# Shaping a minibinder around a peptidase's first methionine

A methionine begins the target chain, and both a strand and a helix of an 85-residue minibinder rest against it. The target is a peptidase S9 prolyl oligopeptidase catalytic domain-containing protein from Bacteroidales.

Target sequence: MGSSAGGHLAATLSTHHTIQNRPAFQILLYPVISMDTTITHLGSYHQLLGAHPSKALVNLYSNELQVNTQTPPTFITLCHDDKTVSPENSIRYYQALLQNNISAEMHIYPKGGHGFAFNENFKYINPLLTSLKYWLSNTLKNL

Starting binder: RFRLRAYSSEDGESNSAELYDEDGNFLHVMSMDASDPDARENYAEFRRSLPPLSDSDDDGGVTVDLDVEEAIDAILMFFRLRARQ

Computed backbone of the complex, before any changes:
């Protein structure tokens, strides 16, 4: 389970793992995914890659480009109005999961901004927890 | 059957729960980090919510055997306790 920049770390673990370290599933909350400067969180980009990363390094840590058939089943949630981490991070990751036939579930809520998972006053908290519960039930029973 | 290991780093950098299957294979990890001002209290509440078959590790962690419904409830509880902040 990872959120924001921790979502990039969680997705990196899922796409760059050895077989022994592979997570069986991943839960991503408004994640940073890409190091493409048009959609990335620039703070996370500079902290991970420095000032002048090579194209190869950018591609290696753009997790939407690193999805493969060993990438685990994935639950993603985000808000449409996220001004901190572009929703395109999650959308591109979901598309990559789909193209690799990875089981994926994504929930996009209309409002909540960035970091809504830490706010019990989040309008959609109950639908989110219900969806996550059902997803976990199916995911864990199939392990 | 699952096994959950909950532990806290000494520097308070992370309060973590790791999920394993019955064969000891790693399944999942979740953390509350030092950026969360209530992380230690929420982690302590998370540990108290676990079933009573806890072992202490040398690293100050605990290990609990869970059925599938208990594992789901533990993951949801961890999420909710992160959300309180």
């Amino acid at each position: 389970m990872g959120s924001s920049a921790g979502g990039h770390l969680a997705a990196t673990l899922s796409t760059h793992h050895t077989i022994q370290n592979r997570p069986a599933f991943q839960i991503l909350l408004y994640p940073v995914i890409s190091m493409d400067t048009t959609i990335t969180h620039l703070g996370s980009y500079h902290q991970l890659l420095g000032a002048h990363p090579s194209k190869a390094l950018v591609n290696l840590y753009s997790n939407e480009l690193q999805v493969n058939t060993q990438t685990p089943p994935t639950f993603i949630t985000l808000c449409h109005d996220d001004k901190t981490v572009s929703p395109e991070n999650s959308i591109r990751y979901y598309q990559a999961l789909l193209q690799n036939n990875i089981s994926a579930e994504m929930h996009i809520y209309p409002k909540g901004g960035h970091g809504f998972a830490f706010n019990e006053n989040f309008k959609y908290i109950n639908p989110l927890l219900t969806s996550l519960k059902y997803w976990l039930s199916n995911t864990l029973k199939n392990l | 059957r699952f096994r959950l290991r909950a532990y806290s780093s000494e520097d308070g950098e992370s309060n973590s729960a790791e999920l394993y299957d019955e064969d000891g294979n790693f399944l999942h990890v979740m953390s509350m980090d030092a950026s969360d001002p209530d992380a230690r209290e929420n982690y302590a509440e998370f540990r108290r919510s676990l079933p009573p078959l806890s072992d202490s590790d040398d690293d100050g962690g605990v290990t609990v055997d869970l059925d599938v419904e208990e594992a789901i409830d533990a993951i949801l509880m961890f999420f909710r306790l992160r959300a309180r902040q």

All structures and binding effects described here are computed predictions, not laboratory measurements. Each mutant is compared with the current lead, initially the starting binder, and only improvements are carried forward. Mutations always belong to the binder.

## The second helix

Consider Arg80Phe, which replaces an arginine that only grazes target Glu120. Predicted affinity is about the same. The ring settles among target Leu29, Ala117, Ile125, Leu128, Leu129 and Leu132, but binder Arg84 loses its salt bridge to target Glu120. The gain and loss may cancel.

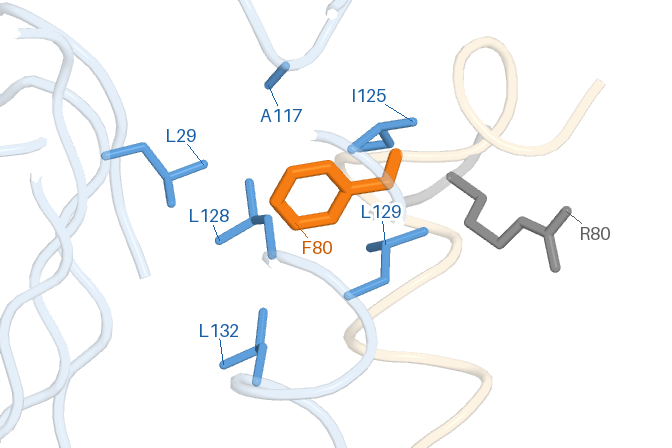
Arg80Phe, with the old side chain gray, the new one orange, and target Leu29, Ala117, Ile125, Leu128, Leu129 and Leu132 blue. Here and below, any dashes link polar atoms that lie close in one sampled model; the text goes by what most predictions agree on, which may be fewer bonds.

Ala71Trp enlarges a residue that just brushes target Leu140. Modelled affinity worsens sharply. Tryptophan reaches target Phe25, Leu136 and Leu140, and the binder's Arg84 salt bridge disappears. The bulky ring probably needs more room than the seated helix allows.

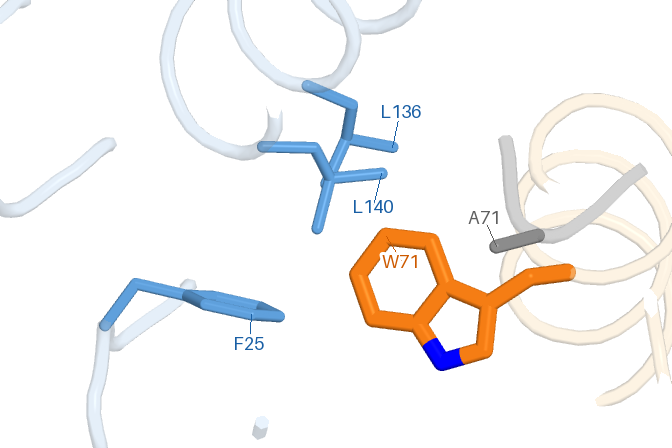
Ala71Trp beside target Phe25, Leu136 and Leu140.

## The third strand and the helix around target Met1

His28Phe alters a strand residue that lies against target Met1, Phe25 and Ile27 and hydrogen-bonds to the backbone of the first two. The mutation raises predicted affinity, and this mutant becomes the current lead. Phenylalanine keeps the same neighbours without the hydrogen bonds, suggesting that this oily patch values a nonpolar ring above polar links.

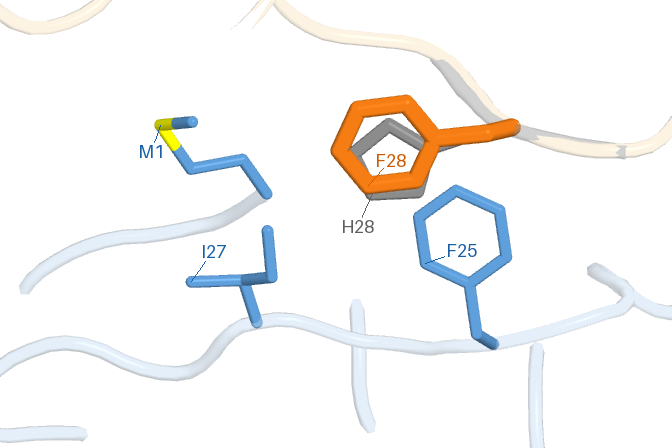
His28Phe against target Met1, Phe25 and Ile27.

Val29Glu and Phe79Leu come together. In the current lead, strand residue Val29 shares a backbone hydrogen bond with target Met1, while helix residue Phe79 touches target Met1, Leu29, Leu128, Leu129 and Leu132. With both mutations, the complex is expected to be more stable, and they join Phe28 in the current lead.

Glu29 keeps the backbone bond, which needs no particular side chain. Leu79 touches target Met1 and Phe118, and binder Arg82 shifts from that phenylalanine to the methionine. The smaller leucine may let the helix settle differently, but neither mutation can be credited alone.

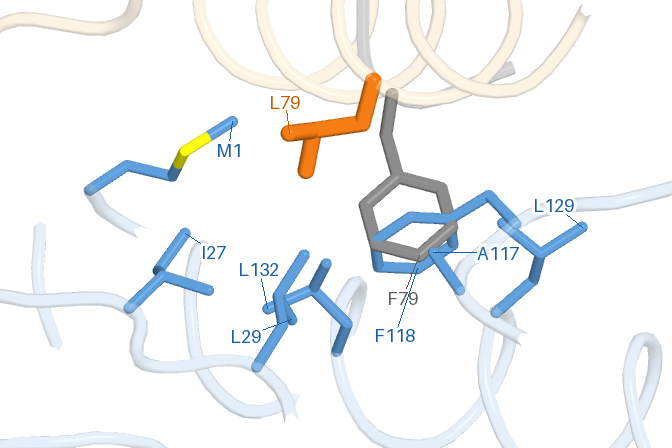
Phe79Leu among target residues including Met1, Leu29, Phe118 and Leu132.

Arg80Phe returns in this new setting, where the arginine rests on target Leu129. The binder ends up binding worse in the prediction. The ring finds the same hydrophobic cluster as before, while binder Leu79 trades target Phe118 for Ile27. Filling the cluster may disturb neighbouring packing, so a mutation's effect can depend on its background.

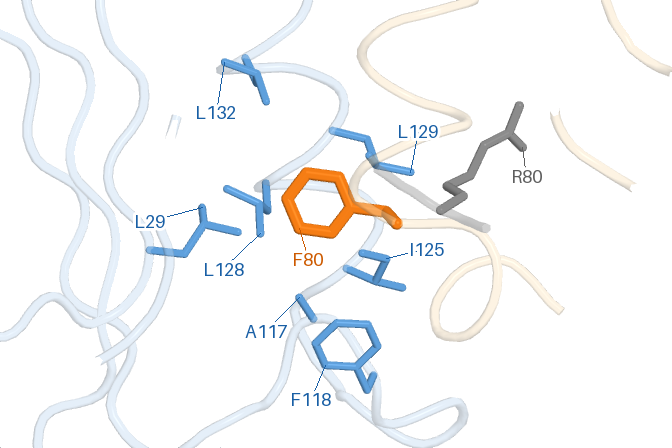
Arg80Phe with target residues including Leu29, Phe118, Ile125 and Leu129.

## A loop, the strand and the length of the helix

Asp36Asn removes a charge from a loop with no lasting target contact. It leaves computed binding essentially as it was. Asparagine makes no steady contact either, which likely explains the indifference.

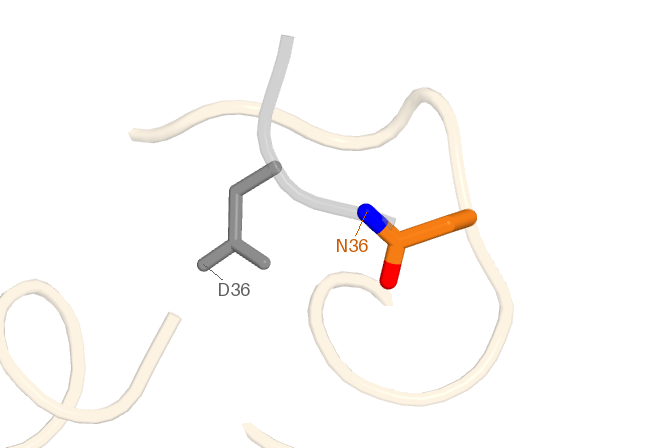
Asp36Asn, with the old binder laid onto the new pose and no target residue near enough to draw.

Consider Phe28Met, which replaces the ring lying on target Met1, Phe25 and Ile27. Predicted affinity is lowered. Methionine retains only Phe25, and binder Arg82 leaves target Met1. Being hydrophobic seems insufficient here: a flexible chain covers the patch less well than a flat ring.

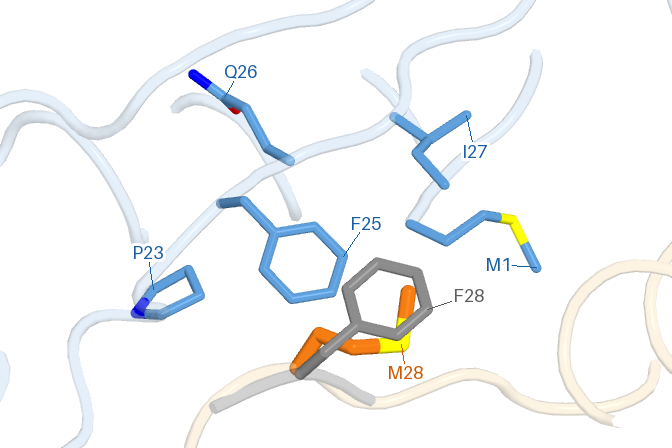
Phe28Met near target Met1, Phe25 and Ile27.

Val68Glu puts an acid where the helix touches target Lys141. Modelled affinity is roughly maintained. Glutamate hydrogen-bonds to target Ser137 and lies against Leu140 and Lys141. The new bond may only repay the cost of drawing a charged group partly out of water.

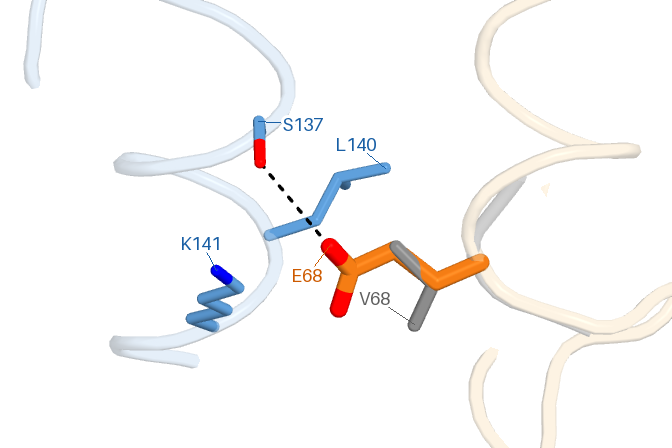
Val68Glu beside target Ser137, Leu140 and Lys141.

Leu81Ala trims a helix residue with no consistent target partner. It keeps predicted affinity about unchanged. Alanine also stays clear of the target, so this side chain probably matters little to the interface.

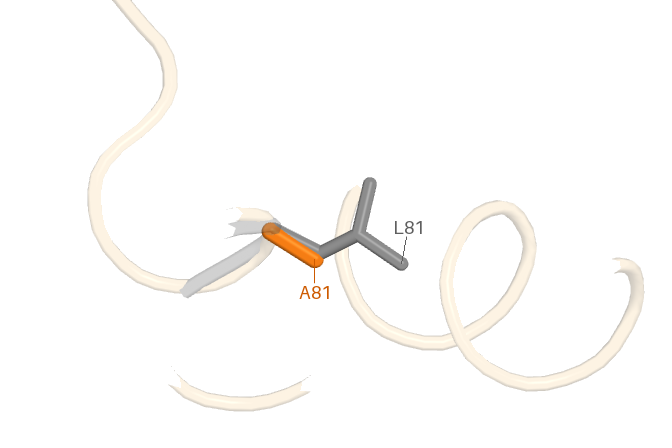
Leu81Ala, with no target residue close enough to show.

Phe28Lys swaps the ring on target Met1, Phe25 and Ile27 for a charged chain. The complex is expected to be less stable. Lysine touches Met1 and Phe25 and bonds to the latter's backbone, but misses Ile27, and binder Glu29 loses its backbone bond. A charge appears to suit this patch poorly and to loosen the strand pairing.

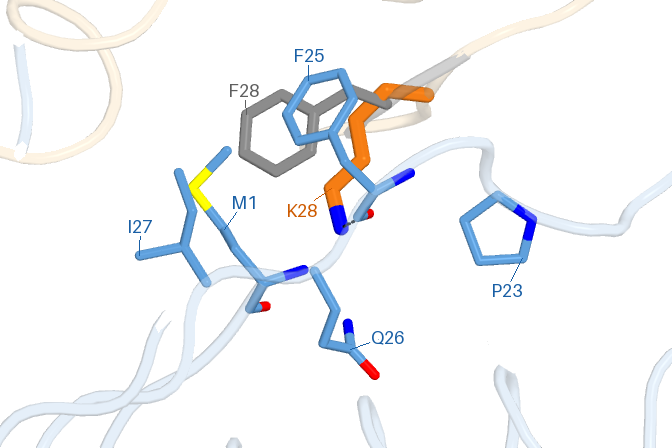
Phe28Lys near target Met1, Phe25 and Ile27.

As for Ala71Val, at the position skimming target Leu140, the binder is predicted to bind about as well as before. Valine makes fuller contact with that leucine, while binder Val68 leaves target Lys141. Set beside tryptophan, this suggests room for modest growth but little reward for it.

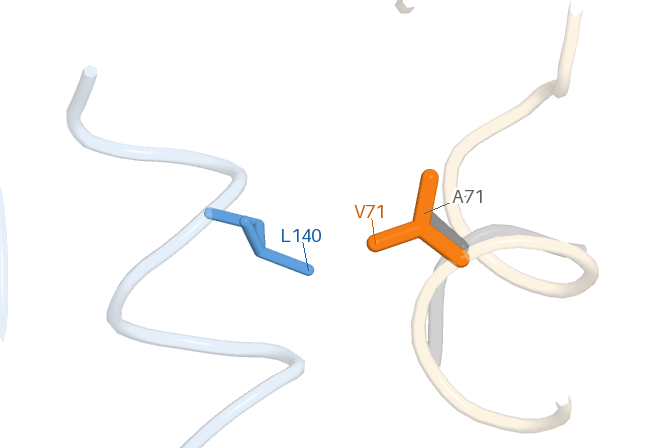
Ala71Val next to target Leu140.

## The far end of the helix

Glu10Asp changes a loop residue without a steady target contact, and Arg80Phe accompanies it, replacing the arginine on target Leu129. Together they reduce computed binding. Asp10 finds no partner, Phe80 enters its familiar cluster, and binder Leu79 again loses target Phe118. Arg80Phe is the likelier cause, since it sets back the same lead by itself.

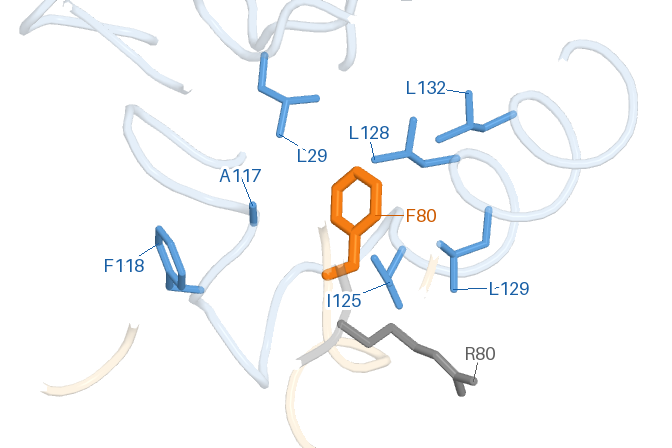
Arg80Phe among target residues including Phe118, Ile125, Leu128 and Leu132.

Consider Leu79Asp, at the leucine touching target Met1 and Phe118. Predicted affinity falls. Aspartate keeps both neighbours, although binder Arg80 slips off target Leu129. Holding a carboxylate against nonpolar side chains is probably costly, even when the partners stay the same.

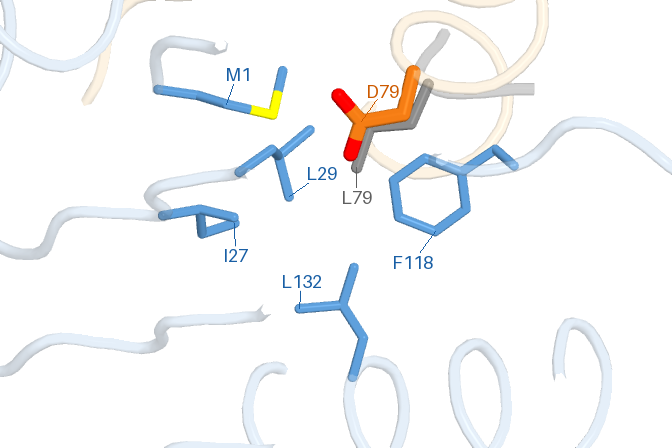
Leu79Asp with target Met1, Ile27, Leu29, Phe118 and Leu132.

Leu76Ile moves the branch point of a side chain resting on target Leu132 and Lys133. Modelled affinity holds about steady. Isoleucine meets the same residues, so either aliphatic shape seems to serve.

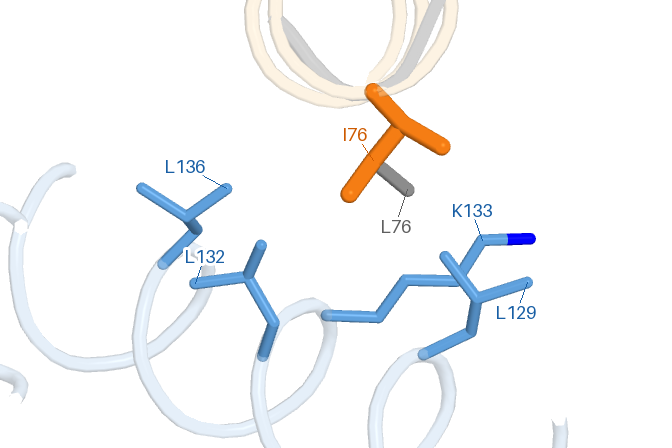
Leu76Ile beside target Leu129, Leu132, Lys133 and Leu136.

Arg82Lys and Ala83Ser alter adjacent residues. The arginine touches target Met1 and hydrogen-bonds to Ser3, while the alanine lies on target Phe118. The pair leaves predicted affinity much the same. Lysine keeps Met1 but drops the Ser3 bond, and serine adds a bond to the backbone of Phe118, possibly an even exchange.

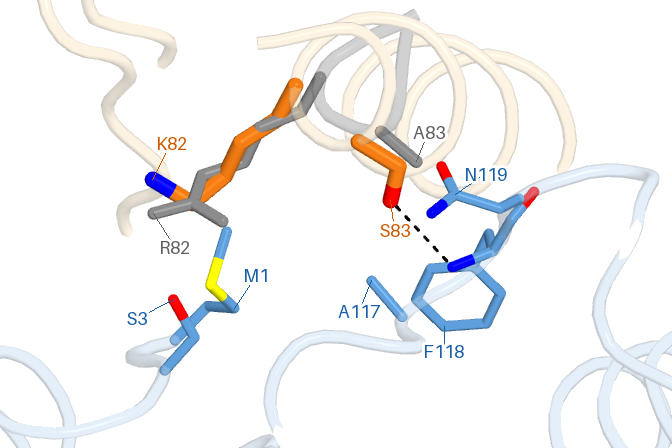
Arg82Lys and Ala83Ser near target Met1, Ser3, Phe118 and Asn119.

## Around target Phe25

Phe26Tyr changes a loop ring lying along target Asn21, Arg22 and Pro23, while Phe28Leu replaces the ring on target Met1, Phe25 and Ile27. With both, the complex is expected to be far less stable. Tyr26 loses Asn21, and Leu28 holds only Phe25. The leucine echoes methionine at this position and plausibly contributes, but tyrosine's share is unknown.

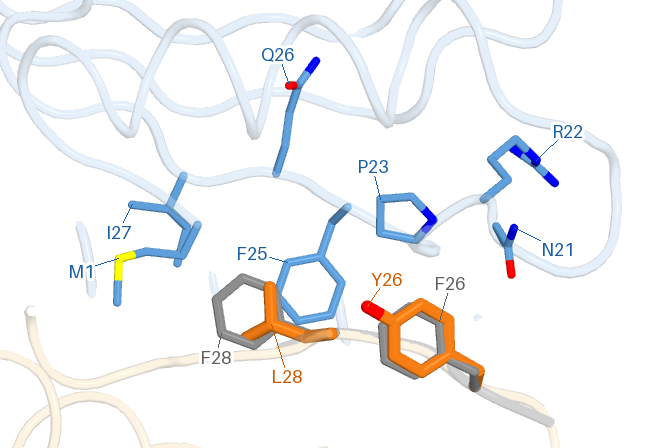
Phe26Tyr and Phe28Leu with target residues including Met1, Asn21, Pro23, Phe25 and Ile27.

Leu19Ile alters a second-strand residue touching target Phe25, and Leu79Phe restores the original ring where leucine meets target Met1 and Phe118. The binder ends up with weaker predicted binding. Phe79 adds target Leu29, Leu128, Leu129 and Leu132, yet Ile19 loses its contact, and binder Met30 and Arg82 leave target Met1. The ring may crowd its neighbours, though either mutation could be responsible.

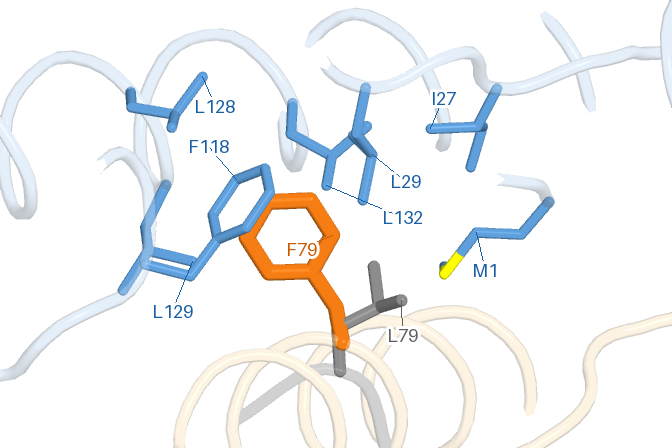
Leu79Phe among target residues including Met1, Leu29, Phe118 and Leu132.

## What this target wants

The best design carries His28Phe, Val29Glu and Phe79Leu. It is predicted to bind better than the starting binder, and its interface is modelled with confidence.

Final binder: RFRLRAYSSEDGESNSAELYDEDGNFLFEMSMDASDPDARENYAEFRRSLPPLSDSDDDGGVTVDLDVEEAIDAILMFLRLRARQ

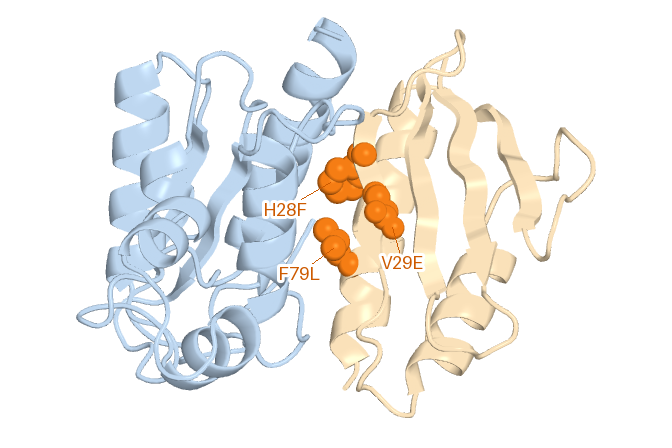
The final complex, with the target pale blue, the binder pale orange and the side chains changed by His28Phe, Val29Glu and Phe79Leu as orange spheres.

The predictions favor a binder strand held by backbone bonds from positions 27 and 29 to target Ala24 and Met1, with phenylalanine at 28 spanning target Met1, Phe25 and Ile27. Histidine, methionine and lysine all do less well there. Binder Phe26 and Leu19 flank this patch and are prudent to keep, although neither is changed alone.

Along the helix, the favored design lays aliphatic side chains at 72, 75 and 76 against the target helix bearing Leu132 and Leu136. Leucine at binder position 79, introduced alongside Glu29, covers target Met1 and Phe118. Binder position 71 suits alanine or valine, while 36, 68, 76, 81 and the pair 82 and 83 tolerate the changes tried.

The predictions argue against charge at 28 or 79, a bulky ring at 71, and phenylalanine at 80 in the improved design. Touching more of this target does not by itself improve predicted binding, so judge each new contact together with whatever it displaces.